Interviewer: The target is an MmcQ/YjbR family DNA-binding protein from Anaerolineae.

Target sequence: MFAGGVMIFDDVRQIAMSFPAVEEHVVFGGPTFKVGKRFLASIAKIAPDTLVLKVPDQLEREYFLATKPDIYYMQPHYASFDCLLIRMTPAEAQEVRDLFEQAWRHYAPRRVVAAYDAANPAQKLS

Starting minibinder: SEEEEDEEEEEEEEEEEEEDSEAYYLKLMDYVERLRQMPNPDQEMVDEFVKRLEEIRKNGEGVSAYKDAFLAFPAQDPDHVQFLLQ

Structure prediction before any mutation:
């Protein structure tokens, strides 16, 4: 997935664009990723090494804020939304991908997610 | 073997907004007023934000559009951003 070294925006773009129906937009001069009409992620302009990512699960947000504050943080501007600020440099790419997937699953249309799961049957065998 | 698609139905659930769109617009416009009173506000960026808010209102795009616009709107001062709606 990522060839060693720190995660940069291009890595984030590759993660975001790996999920169906995700589109990249430029909003207020910065890159923003959406699925349909729903915001998933952007780059924080006040800290260009920082990803803003929707994390809909409150317990998951609290866990990362408490256990990995060098990577995950919050500022007042973002605090009333279901998101985290993520420092890309120290972040682990697989962890960010897992969070992106959870956000995408939450906000994407159900048929889009179902089609994705049907195309990737190894993740669910009965 | 089992019938696994007996109740297959597509549930498209759009989260119901707790606040009406007009009330949220007014909250954001109050926030804009506070930003304009800050020392050295980024007036061009604030004007662009207002333009987007007015577009959302005109088009009836809903509360989620206002929330998304606020998320995309850069914080005006990383060390002193305390003028939030909540």
């Amino acid at each position: 997935m990522f060839a060693g070294g720190v995660m940069i925006f291009d890595d984030v773009r590759q993660i975001a664009m790996s999920f169906p129906a995700v589109e990249e937009h430029v909003v207020f001069g910065g890159p923003t990723f959406k699925v349909g009409k729903r915001f998933l992620a952007s780059i924080a302009k006040i800290a260009p090494d920082t990803l803003v990512l929707k994390v809909p699960d409150q317990l998951e947000r609290e866990y990362f804020l408490a256990t990995k504050p060098d990577i995950y943080y919050m500022q007042p501007h973002y605090a009333s939304f279901d998101c985290l600020l993520i420092r890309m440099t120290p972040a682990e790419a697989q962890e960010v991908r897992d969070l992106f997937e959870q956000a995408w699953r939450h906000y994407a249309p159900r048929r889009v997610v179902a089609a994705y799961d049907a195309a990737n049957p190894a993740q669910k065998l009965s | 073997s089992e019938e696994e698609e007996d109740e297959e139905e597509e549930e498209e659930e759009e989260e119901e907004e707790e606040e009406d769109s007009e009330a949220y617009y007014l909250k954001l416009m109050d926030y804009v007023e506070r930003l304009r009173q800050m020392p050295n506000p980024d007036q061009e960026m604030v004007d662009e934000f207002v333009k987007r808010l007015e577009e959302i209102r005109k088009n009836g795009e809903g509360v989620s559009a206002y929330k998304d616009a606020f998320l995309a709107f850069p914080a005006q001062d990383p060390d002193h951003v305390q003028f939030l709606l909540q």

All structures and outcomes here are computed predictions of the interface, not measurements.

In the first round, what does E15H do to the binder?

Designer: It is predicted to leave binding about the same. E15 sits in a loop without a lasting target contact, and the histidine variant cannot be placed reliably, so its contacts are uncertain. The starting design stays.

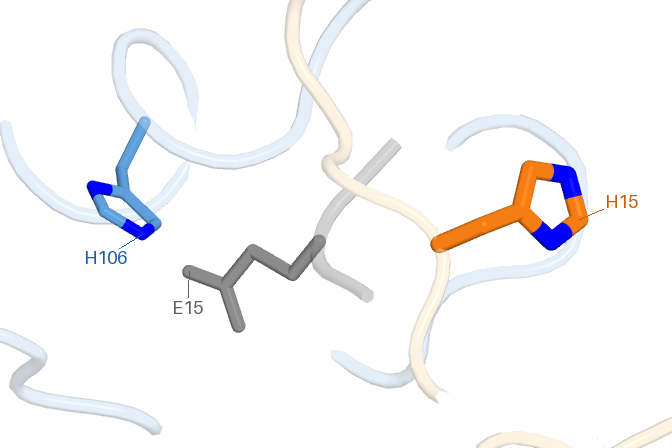
E15H overlaid on the earlier pose near target H106, with the old side chain gray, the new one orange and target residues blue. Here and below, any dashes link polar atoms that lie close in one sampled model; the description keeps to bonds found in a majority of the models.

Interviewer: What about E10M+A69V+L71H?

Designer: That combination is predicted to bind worse. In helix 3, L71 rests against target F39 and F81, while A69 grazes target F28; loop residue E10 has no regular partner. A polar histidine may suit those aromatic rings less than leucine does, but the variant's pose is uncertain and any of the mutations could contribute.

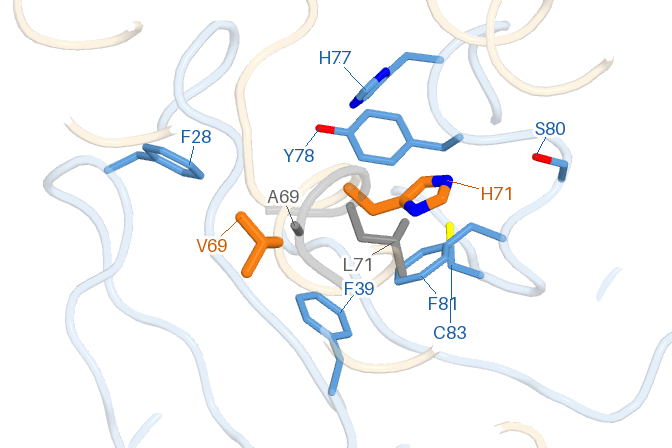
L71H and A69V with target F28, F39, H77, Y78, S80, F81 and C83.

Interviewer: How does P78I fare?

Designer: It is predicted to improve binding and becomes the best design so far. Neither side chain at this loop position holds onto the target. However, binder D79 now lies against target H77 and hydrogen-bonds to it, while binder V81 loses its contact there. Removing proline's backbone constraint may let the loop settle differently.

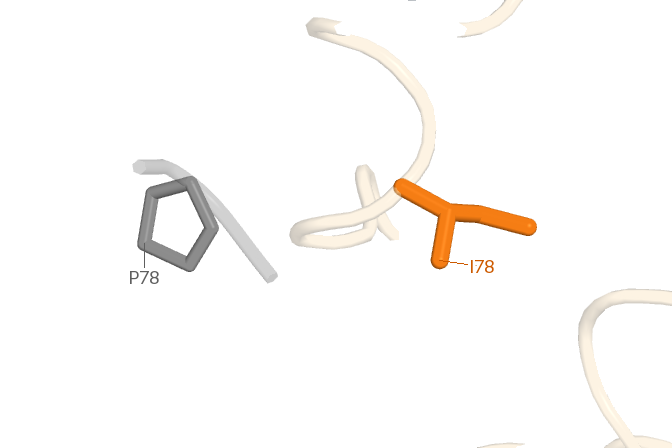
P78I with the two binders overlaid and no target residue close enough to draw.

Interviewer: And M45D?

Designer: The variant is predicted to bind far more weakly. M45, in helix 2, meets target F28 in the starting design, though now it only brushes target K45. That light contact hardly explains the loss, and aspartate yields no dependable pose. A charge may disturb the hydrophobic packing around this helix.

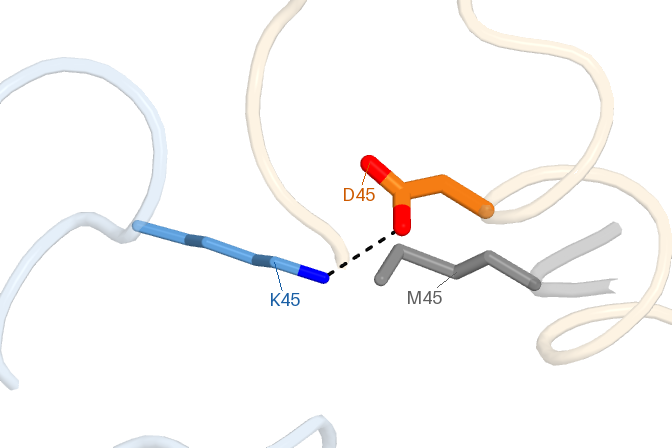
Binder mutation M45D beside target K45.

Interviewer: What happens with K67R+D79A?

Designer: The pair underperforms in silico. In helix 3, arginine keeps lysine's contact with target F81 and adds a hydrogen bond to the backbone of target S80. In the loop, alanine gives up D79's packing against target P76 and H77, along with its hydrogen bond to H77. That loss plausibly outweighs the gain, although neither mutation appears alone.

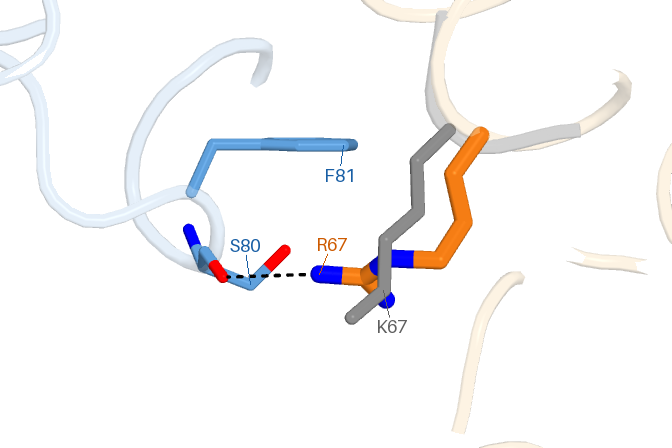
K67R with target S80 and F81.

Interviewer: What does A75I do?

Designer: It is predicted to impair binding severely. Loop residue A75 nestles against target H77 and Y78, and with isoleucine no clear bound arrangement emerges. The likely reading is that this space fits a methyl group but not a larger, branched side chain.

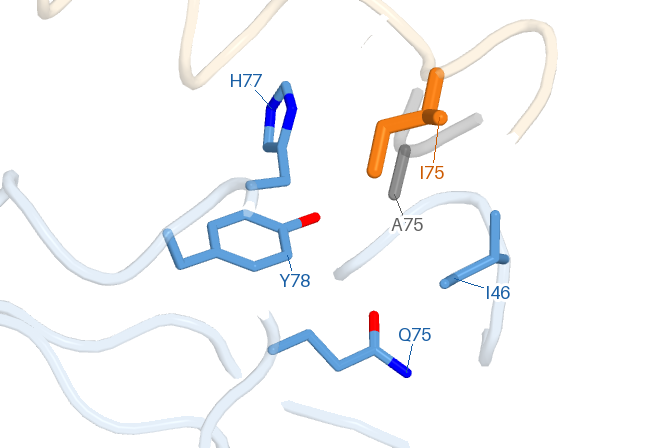
A75I with target I46, Q75, H77 and Y78.

Interviewer: And F73I, in the same loop?

Designer: This is predicted to bind much worse. F73 lays its ring against target F28, and its backbone hydrogen-bonds to target H77. The isoleucine variant has no trustworthy pose. Hydrophobicity alone seems insufficient here; the flat ring may both fit the target and position the loop's backbone.

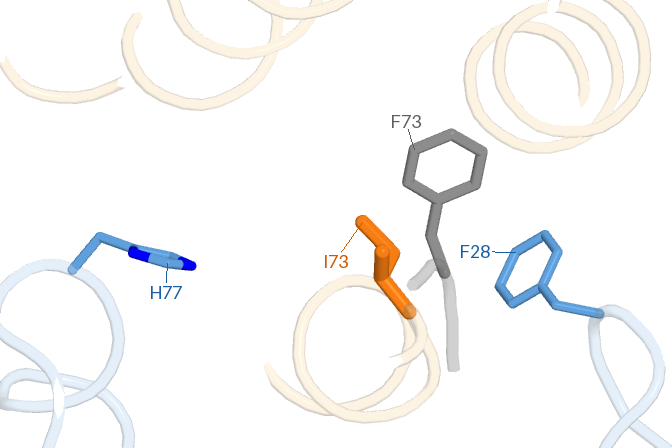
F73I with target F28 and H77.

Interviewer: How about E48Y+F49D?

Designer: Together they underperform badly in silico. Both original helix 2 residues press against target F28, and the variant's placement is unresolved. Trading phenylalanine for a charged aspartate beside that ring looks costly, but its effect cannot be separated from the tyrosine's.

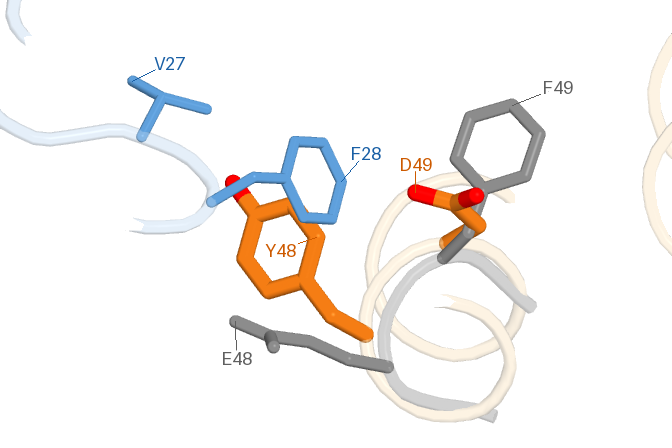
E48Y+F49D overlaid on the earlier pose, with target V27 and F28.

Interviewer: What comes of A69W?

Designer: It is predicted to bind far more weakly. A69 only skims target F28 from helix 3, and tryptophan leaves the binder without a convincing pose. A light contact need not mean spare room, and the bulky indole may crowd the interface or the binder itself.

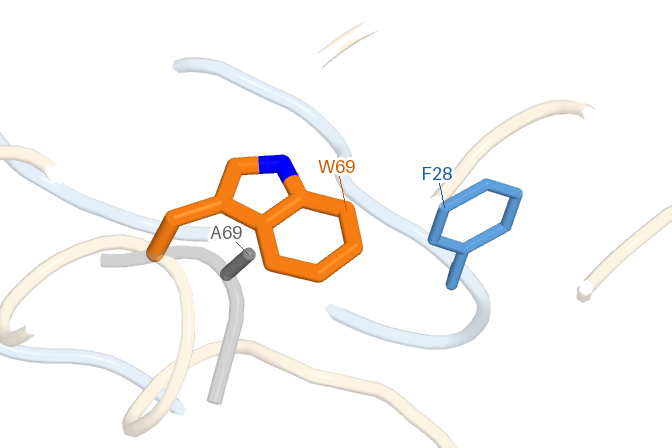
A69W beside target F28.

Interviewer: What about D6S+G60K+F73Y?

Designer: These loop mutations are predicted to impair binding greatly. D6 just reaches target R110 and G60 has no consistent partner, whereas F73 engages target F28 and H77. Tyrosine's added hydroxyl is a suspect, given the result for F73I, but losing a flexible glycine could also matter. The new pose is too uncertain to decide.

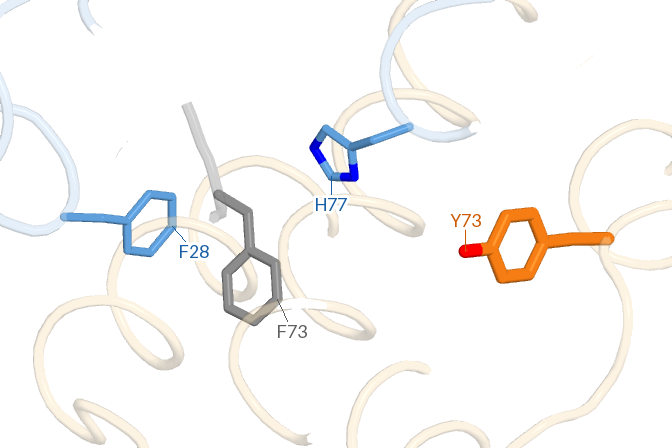
F73Y overlaid on the earlier pose, with target F28 and H77.

Interviewer: And K67R+F70I+D79E?

Designer: That set is predicted to bind far worse. In helix 3, K67 and F70 lean on target F81, while F70 and loop residue D79 both touch and hydrogen-bond to target H77. The replacements cannot be located reliably. Isoleucine's branching near the backbone might fit poorly, or the longer glutamate might overshoot its partner.

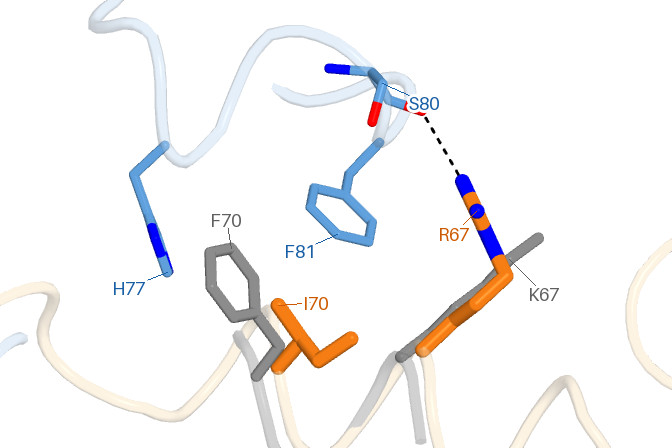
F70I and K67R with target H77, S80 and F81.

Interviewer: What does the charge reversal E12R do?

Designer: Predicted binding is essentially unchanged, so it is not kept. The loop glutamate only grazes target R38, and arginine finds no lasting partner. This position seems to contribute little.

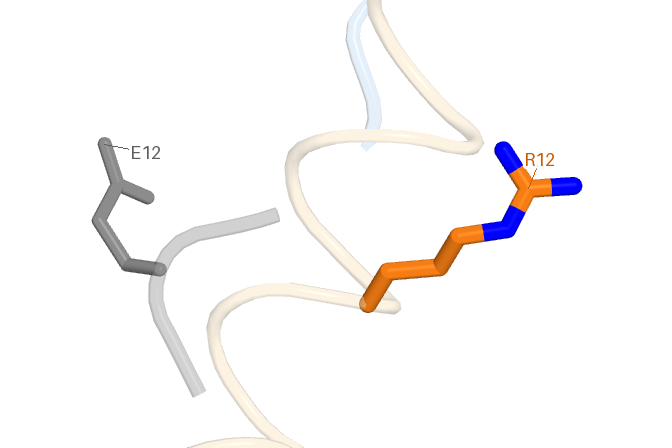
E12R with the two binders overlaid and no target residue near enough to show.

Interviewer: And D6E+E10G?

Designer: They perform about the same in silico. D6's faint contact with target R110 disappears, and position 10 has no stable contact either way, suggesting that these loop sites are peripheral. The best design so far still carries only P78I.

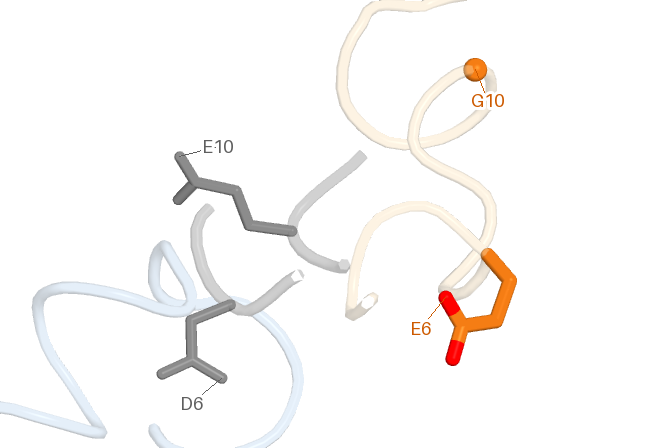
D6E+E10G with the two binders overlaid and no target residue within drawing range.

Interviewer: How does F70M+A75V fare?

Designer: It is predicted to bind much more weakly. F70 sits against target H77 and F81, and A75 against target H77 and Y78; the variant has no reliable pose. Valine may crowd position 75, as isoleucine seems to, although methionine could share the responsibility.

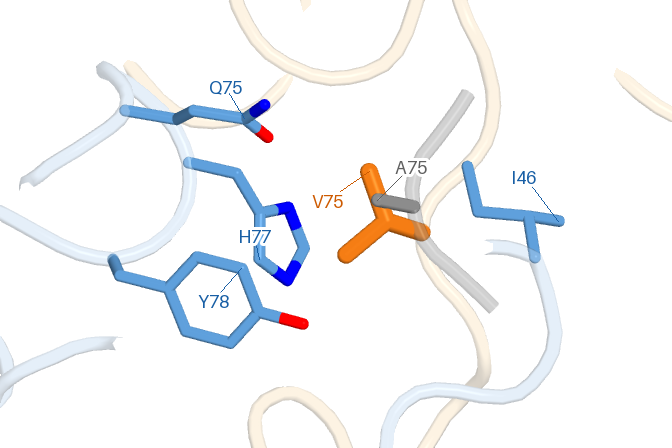
A75V with target I46, Q75, H77 and Y78.

Interviewer: What about E13V+E16A+F70L?

Designer: This outperforms the best design so far in silico, and all three mutations carry forward. Valine gives up E13's salt bridge to target R38, while loop position 16 stays unengaged. L70 retains the contact with target F81 but loses the packing and backbone hydrogen bond to target H77.

The pose also shifts. Binder H80 now rests on target H77 and hydrogen-bonds to its backbone, as binder D79 lets go of that histidine. Binder E48 gains a hydrogen bond to the backbone of target F28, and binder A75 leaves target Y78. Leucine may permit a better overall seating, but no variant isolates it.

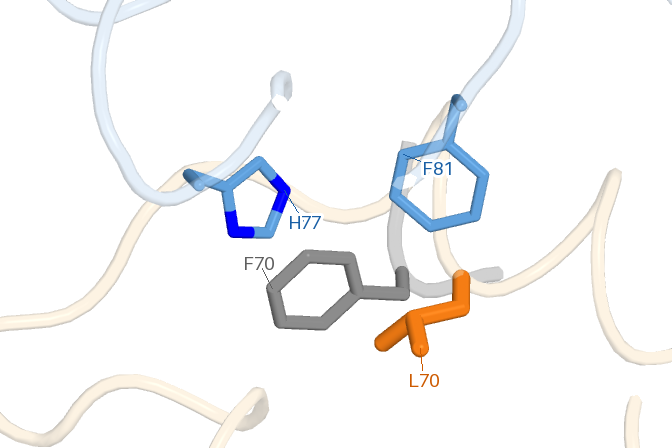
F70L with target H77 and F81.

Interviewer: What does F73T do on that background?

Designer: It is predicted to impair binding sharply. F73 still meets target F28 and bonds through its backbone to target H77, whereas threonine gives no credible pose. A small, polar side chain probably cannot replace the ring's broad surface.

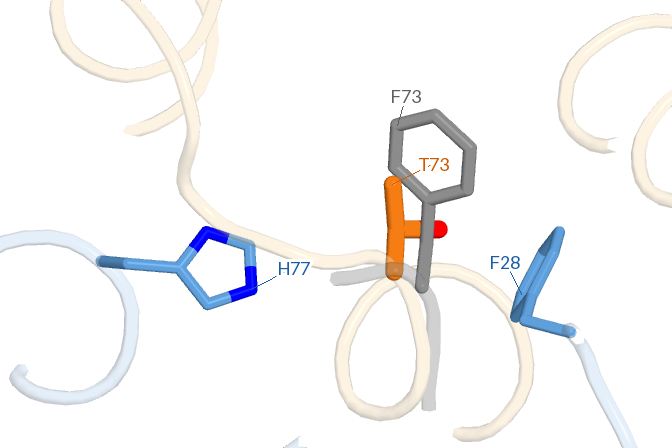
F73T with target F28 and H77.

Interviewer: And V81A?

Designer: The variant is predicted to bind more tightly and becomes the best design so far. Binder V81, in helix 4, only brushes target P76, and alanine makes no persistent contact. The contacts do not explain this gain.

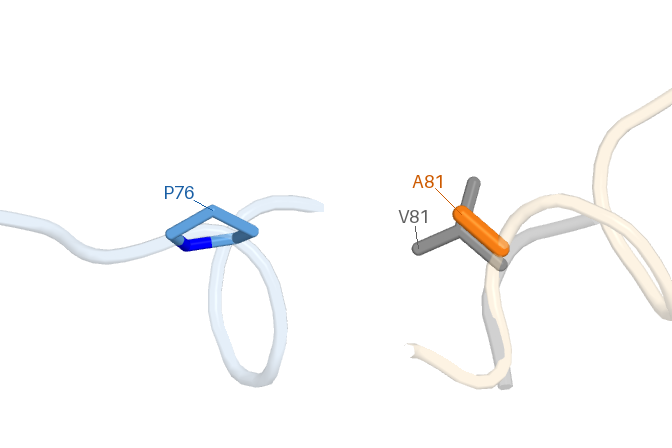
V81A near target P76.

Interviewer: What happens with D68V+D79T?

Designer: The pair underperforms by a wide margin in silico. From helix 3, D68 forms salt bridges with target R38 and K54, lies against target F39 and hydrogen-bonds to its backbone. Binder D79 now touches only target P76. Valine can make none of D68's polar side-chain interactions, making it the likelier cause, though the mutations come together and the new pose is uncertain.

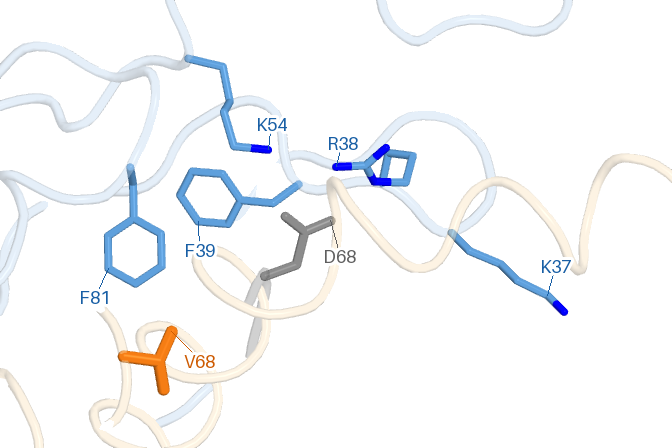
D68V overlaid on the earlier pose, with target K37, R38, F39, K54 and F81.

Interviewer: How about E61R+A72M?

Designer: They are predicted to improve binding, and both are kept. Loop residue E61 has no regular partner, but arginine lies along target K37 and hydrogen-bonds to its backbone. In helix 3, methionine keeps alanine's contacts with target F28 and F39 and extends to V27 and K34, perhaps filling unused space with its flexible chain.

Binder R52 also gains contact with target V27 and F28, and binder L71's backbone bonds to target H77, while binder E48 loses its hydrogen bond. Either mutation, or both, could account for the benefit.

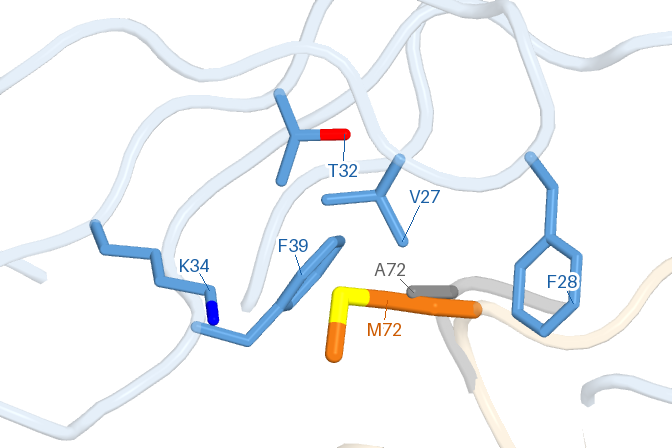
A72M with target V27, F28, T32, K34 and F39.

Interviewer: Which design is best overall?

Designer: The one carrying E13V+E16A+E61R+F70L+A72M+P78I+V81A. It is predicted to bind far better than the start, with a confidently modelled interface.

Final sequence: SEEEEDEEEEEEVEEAEEEDSEAYYLKLMDYVERLRQMPNPDQEMVDEFVKRLEEIRKNGRGVSAYKDALLMFPAQDIDHAQFLLQ

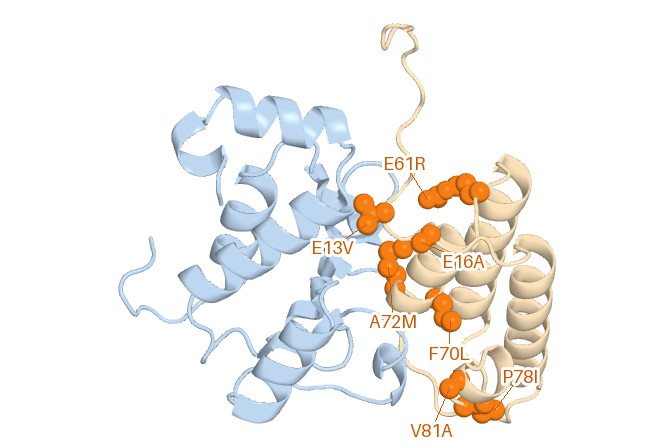
The whole final complex, with the target pale blue, the binder pale orange and side chains that differ from the start as orange spheres.

Interviewer: What does this target want from a binder?

Designer: The predictions favor mostly hydrophobic cover for its aromatic residues. Binder M45, E48, F49, R52, M72, F73 and P74 surround target F28, although R52 sits near the like-charged target K34. Binder L71 and M72 cover target F39, and binder K67, L70 and L71 meet target F81.

They also favor well-placed polar groups: aspartate at binder position 68 facing target R38 and K54, and possibly arginine at 61 reaching the backbone of target K37. Target H77 hydrogen-bonds with the binder's backbone at 70, 71 and 73, and with binder H80.

On the binder, the predictions favor keeping phenylalanine at 73 and alanine at 75. They argue against aspartate at 45, great bulk at 69 and branching at 75. Less directly, since those mutations come in combinations, they argue against polar residues at 49 and 71 and against losing the charge at 68.